Nanobody mutants against an HNH domain-containing protein

A tryptophan on a helix near the target's C-terminus is the most distinctive residue of this site, set among other hydrophobic side chains and several positively charged ones. The target is an HNH domain-containing protein from a Crocinitomicaceae bacterium, possibly just one domain of it, and the binder is a nanobody. All structures and binding changes here come from computational prediction, with none measured in the lab.

Target sequence: MKFCELCQREKKLTFHHLIPKKNHKIKYIKKRFSSIDLNTYGIMTCIDCHKMIHKLIPHKLLALEYNSKEKLINHPELEKFIIWVRLQTKKVK

Starting nanobody: QVQLQESGGGLVQAGGSLKLSCTASGLTLNELLIGWFRQIARKKREFVASISDDGRDANYLDSVKGRFIISRDDAKNTLYLQMNSLKPEDTAVYYCAAIDKAVGGRLPIMPVYWGQGTQVTVSS

Numbering runs sequentially along each chain, without an antibody scheme. At the start, the nanobody's CDR3 lies against target K80, F81, I83 and W84. Binder L33, F37, F47, S50 and I99 surround target L87, and binder K44 forms a salt bridge with target E79. Every mutation is in the nanobody, and each mutant is compared with the template, the best design so far.

1. G35N makes predicted affinity fall sharply. This CDR1 glycine only grazes target L87, and with asparagine in its place the complex cannot be modelled reliably. The target leucine may need the space that glycine leaves open.

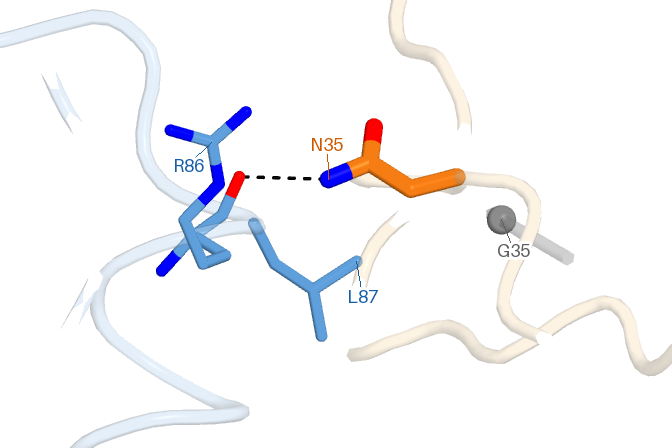
G35N beside target R86 and L87, with the old side chain in gray, the new one in orange and target residues in blue. The close-ups each come from a single predicted structure, whose polar contacts are dashed; the text follows the consensus of the predictions, so the two can differ.

2. I99P + P108N ranks far lower. In the template's CDR3, I99 rests on target L87, and P108 lies against target K80, F81 and W84. The mutant has no dependable binding mode. Moving a proline changes the shapes a loop can adopt, and asparagine is a poor match for aromatic rings, but the two effects cannot be separated.

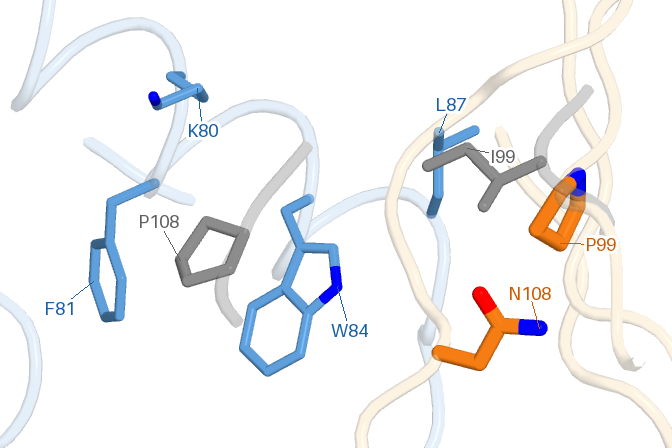
I99P + P108N, laid onto the template's pose, with target K80, F81, W84 and L87.

3. G35W brings a large decrease in predicted affinity. The light contact with target L87 gives way to an uncertain placement of the whole nanobody. Tryptophan could suit a leucine chemically, so lack of room is the likelier problem.

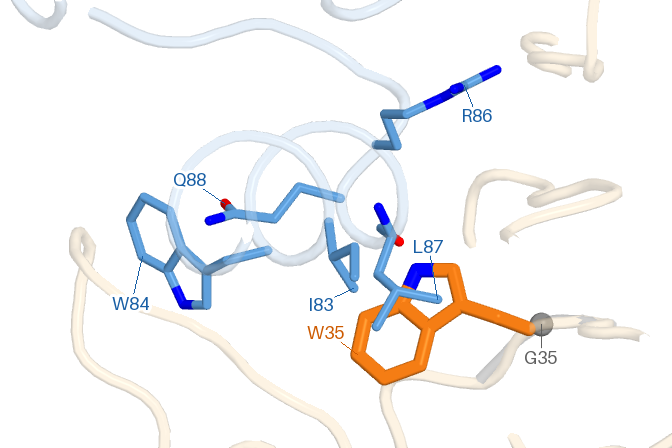
G35W, laid onto the template's pose, with target I83, W84, R86, L87 and Q88.

4. With D57P, predicted affinity falls. The CDR2 aspartate just brushes target T89, and proline makes no lasting contact. Binder D53 gains packing and a hydrogen bond with T89, but binder N59 and K65 both let go of target Q8. Proline's restricted backbone may reshape CDR2 at a net cost.

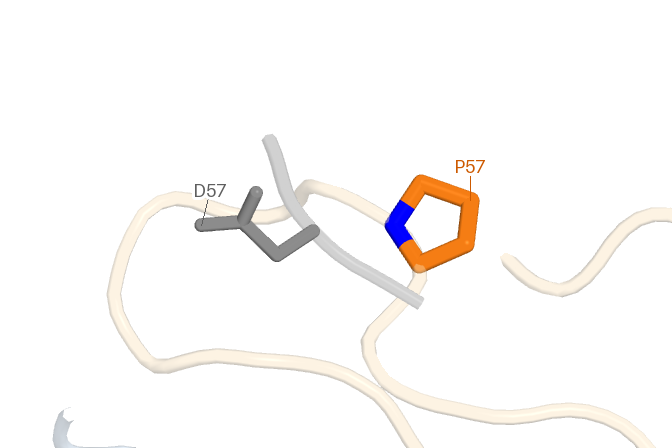
D57P, with the old binder laid onto the new pose and no target residue close enough to draw.

5. N30D ranks higher and becomes the template. Neither side chain holds a contact with the target from this CDR1 position, yet the pose shifts. Binder I99 now reaches target W84, binder L107 meets target L56, and binder N59 leaves target C7 and Q8 to hydrogen-bond with the backbone of Q88. Binder F47 loses target L87. Added negative charge may suit this lysine-rich target, but no direct contact explains the gain.

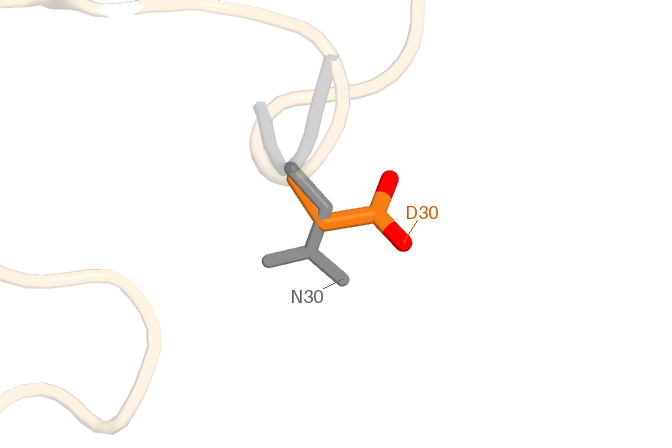
N30D, with the old binder laid onto the new pose and no target residue near enough to show.

6. Predicted affinity drops steeply with I99Y. The isoleucine sits against target W84 and L87. Tyrosine keeps W84, adds I83 and hydrogen-bonds to the target backbone at K80, but loses L87. Farther along CDR3, L107 comes away from target L56 and K80, and M110 from K80. The larger ring seems to gain its contacts by displacing the rest of the loop.

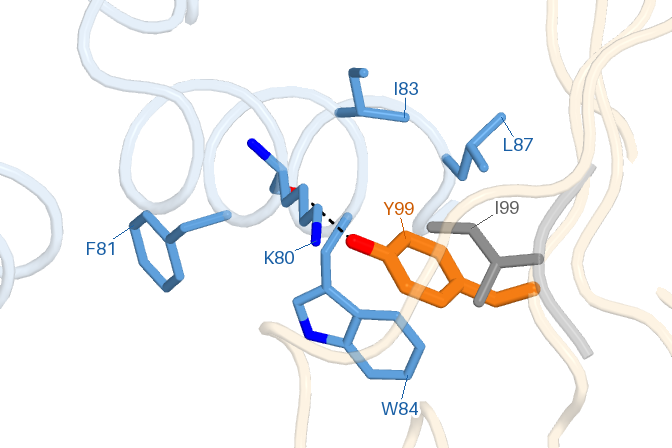
I99Y among target K80, F81, I83, W84 and L87.

7. I99A + V112D ranks much lower. Both original CDR3 side chains make hydrophobic contacts, I99 with target W84 and L87, and V112 with target K80 and I83. The prediction settles on no clear arrangement for the mutant. Alanine probably leaves a gap and aspartate puts a charge beside an isoleucine, so either could be responsible.

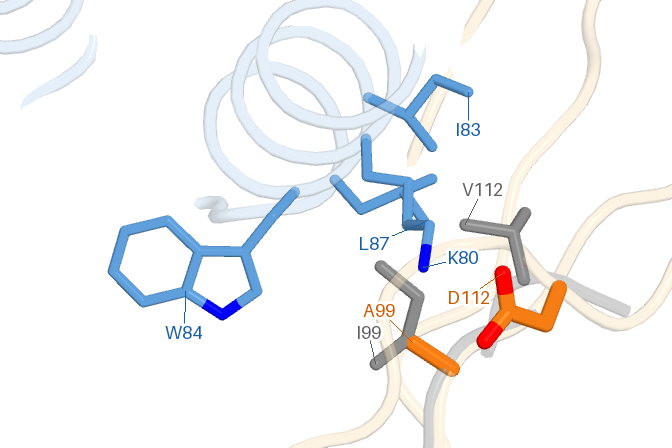
I99A + V112D, laid onto the template's pose, with target K80, I83, W84 and L87.

8. G35S decreases predicted affinity by a wide margin. Serine presses on target L87 more than glycine does, but binder S50 loses both L87 and its hydrogen bond to the target backbone at R86. Binder N59 also loses its bond to target Q88. Even a small side chain here appears to push the target away from CDR2.

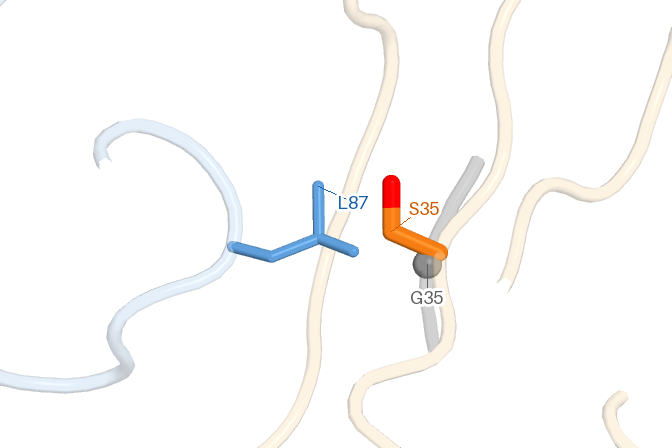
G35S next to target L87.

9. For S50L + L107F, predicted affinity falls a long way. In the template, S50 of CDR2 touches target L87 and hydrogen-bonds to the backbone of R86, while L107 of CDR3 lies against target L56 and K80. The mutant cannot be placed with any certainty. Leucine at 50 is bulkier than serine and cannot make that side-chain bond, though this pair alone does not show which mutation matters.

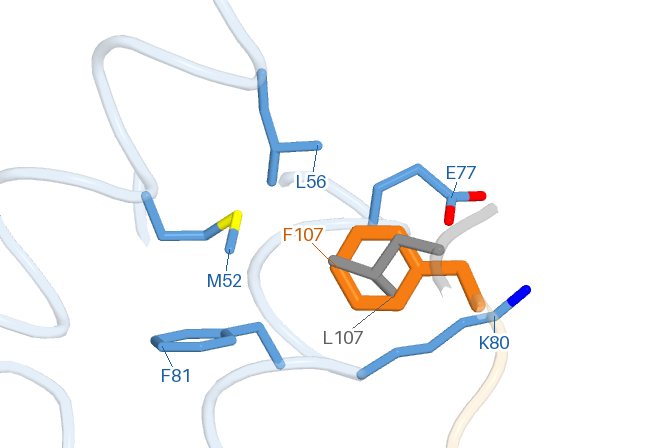
The L107F mutation of this pair, with target M52, L56, E77, K80 and F81.

10. L107F alone leaves predicted affinity about level, and the template keeps leucine. Phenylalanine holds on to target K80 and trades L56 for M52 and F81, exchanging one hydrophobic surface for another. Its tolerance here points to S50L as the main cause of the previous mutant's drop.

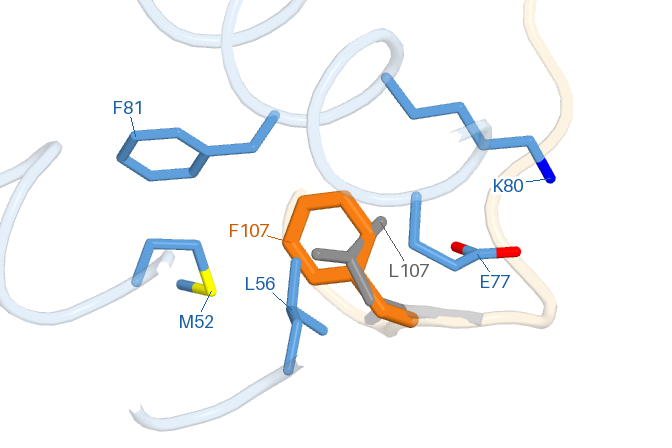
L107F with target M52, L56, E77, K80 and F81.

11. L33H ranks about the same and is not carried forward. Like leucine, histidine at this CDR1 position lies against target L87, and it also reaches Q88. The position seems to border polar surface, where a more polar side chain can serve equally well.

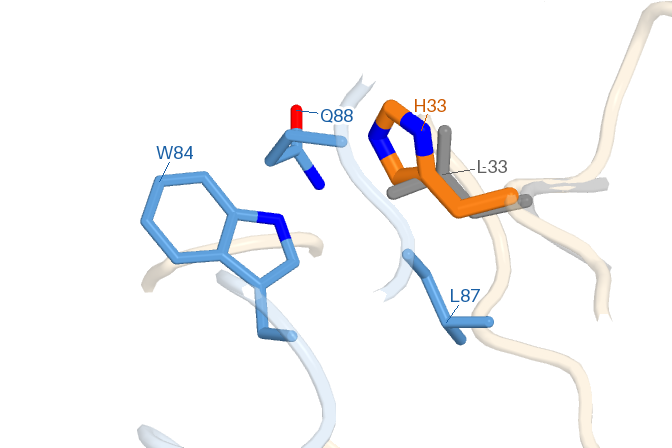
L33H near target W84, L87 and Q88.

12. Predicted affinity is essentially unchanged by I51T, so isoleucine stays. Both residues only skim target T89 from CDR2, which suggests that this side chain contributes little to the interface.

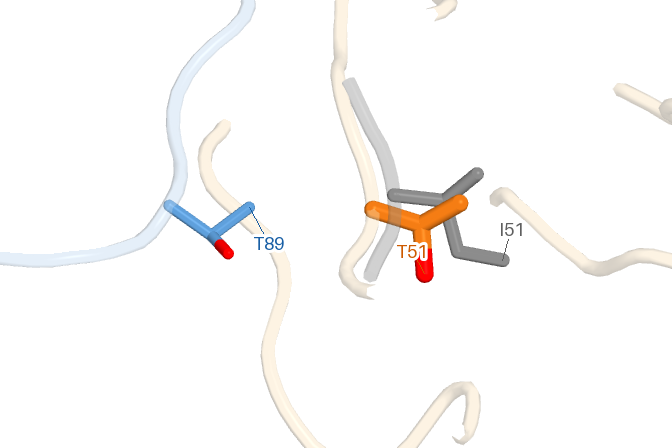
I51T beside target T89.

13. G35R ranks far below the template. Where glycine lightly meets target L87, arginine leaves the complex without a convincing model. Small, large, polar, aromatic and charged replacements have now all fared badly here, which argues for a limit on space more than a preference for any one chemistry.

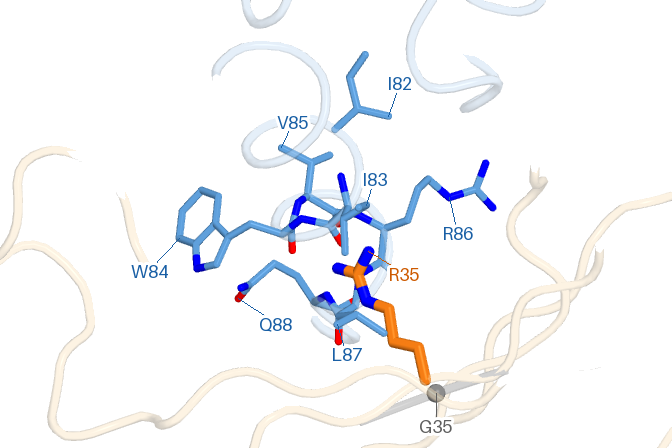
G35R, laid onto the template's pose, with the target stretch from I82 to Q88.

14. With G105L, predicted affinity rises, and the mutation joins N30D in the template. This CDR3 glycine hardly reaches target W84, whereas leucine lies against both W84 and F81. Binder V112 loses target K80, but covering the aromatic rings apparently outweighs that. Unlike G35, this glycine seems to sit beside unused hydrophobic surface with room for a side chain.

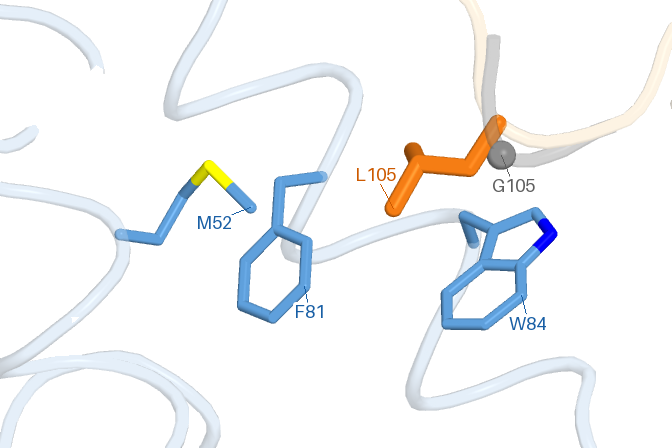
G105L with target M52, F81 and W84.

15. Predicted affinity decreases with L107Y. In the current template, the leucine contacts target L56, E77 and K80. Tyrosine keeps L56 and picks up M52 but gives up E77 and K80. Binder P108 also loses E77, although V112 regains K80. Since phenylalanine is tolerated, the hydroxyl may be the liability on this hydrophobic patch, but the comparison is imperfect because L105 is now present.

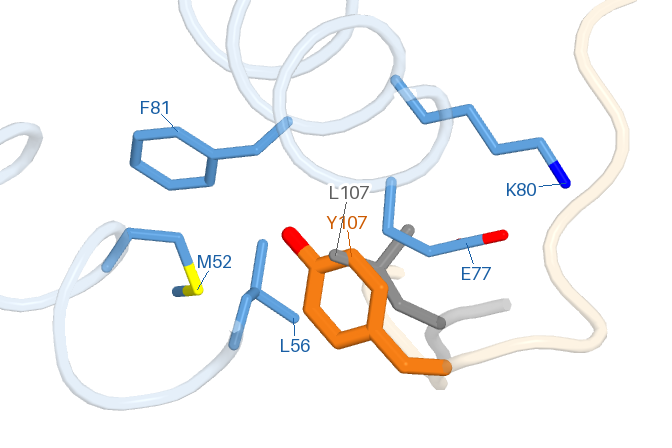
L107Y with target M52, L56, E77, K80 and F81.

16. S50D + P111K increases predicted affinity, and both mutations are kept. Aspartate stays against target L87 and replaces serine's bond to the R86 backbone with hydrogen bonds to the backbone of target Q88 and T89 and to the T89 side chain. In CDR3, P111 only grazes target K80, and lysine makes no persistent contact. Binder L33 and I51 now engage target K91 and binder S52 meets K90, while N59 loses its bond to Q88 and I99 loses L87. The contacts suggest that D50 anchors the target's C-terminal tail along CDR2, but neither mutation is tested alone.

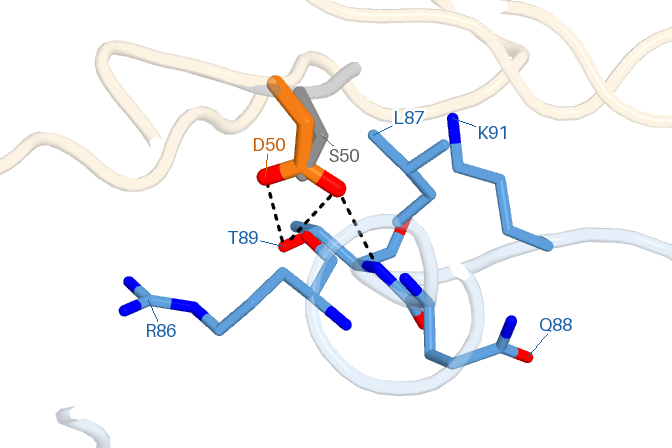
S50D with target R86, L87, Q88, T89 and K91.

The best design overall carries N30D + S50D + G105L + P111K. It ranks far higher than the starting nanobody, and its interface is predicted with confidence.

Final nanobody: QVQLQESGGGLVQAGGSLKLSCTASGLTLDELLIGWFRQIARKKREFVADISDDGRDANYLDSVKGRFIISRDDAKNTLYLQMNSLKPEDTAVYYCAAIDKAVGLRLPIMKVYWGQGTQVTVSS

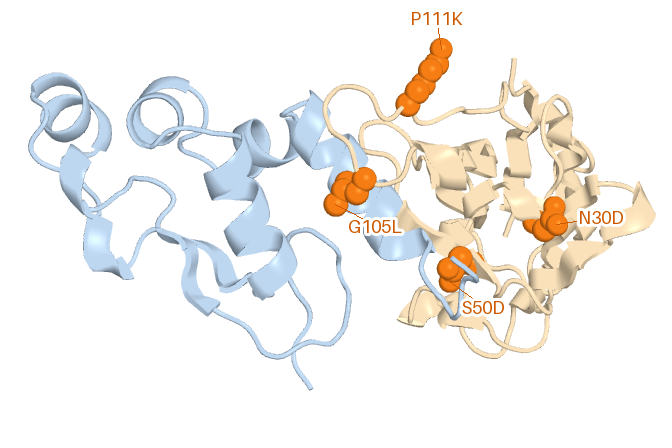
The final complex, with the target in pale blue, the binder in pale orange and the side chains that differ from the start as orange spheres.

The predictions favor a binder that covers the target's helix with hydrophobic side chains and meets its tail with polar ones. On the helix, binder I99, L105 and M110 cover target W84, with L105 also reaching F81. Binder F37, V112 and W114 meet target I83, and the backbone at P108 and M110 hydrogen-bonds to target K80. Leucine or phenylalanine suits binder position 107, while target L87 is best given a glycine at binder position 35, with L33 and F37 alongside.

Along the tail, the favored design has a short hydrogen-bonding side chain at position 50, where aspartate engages target Q88 and T89. Binder D53 bonds to the backbone of target V92, and binder D57 forms a salt bridge with target K90. At the other end of the site, binder K44 pairs with target E79. Aspartate at binder position 30 also ranks higher, for reasons the contacts leave open.

The changes to avoid, by these predictions, are a side chain at binder position 35, tyrosine at 99 or 107, proline at 57 and probably leucine at 50. Paired mutations that strip hydrophobic contacts from CDR3 or move its proline are also disfavored.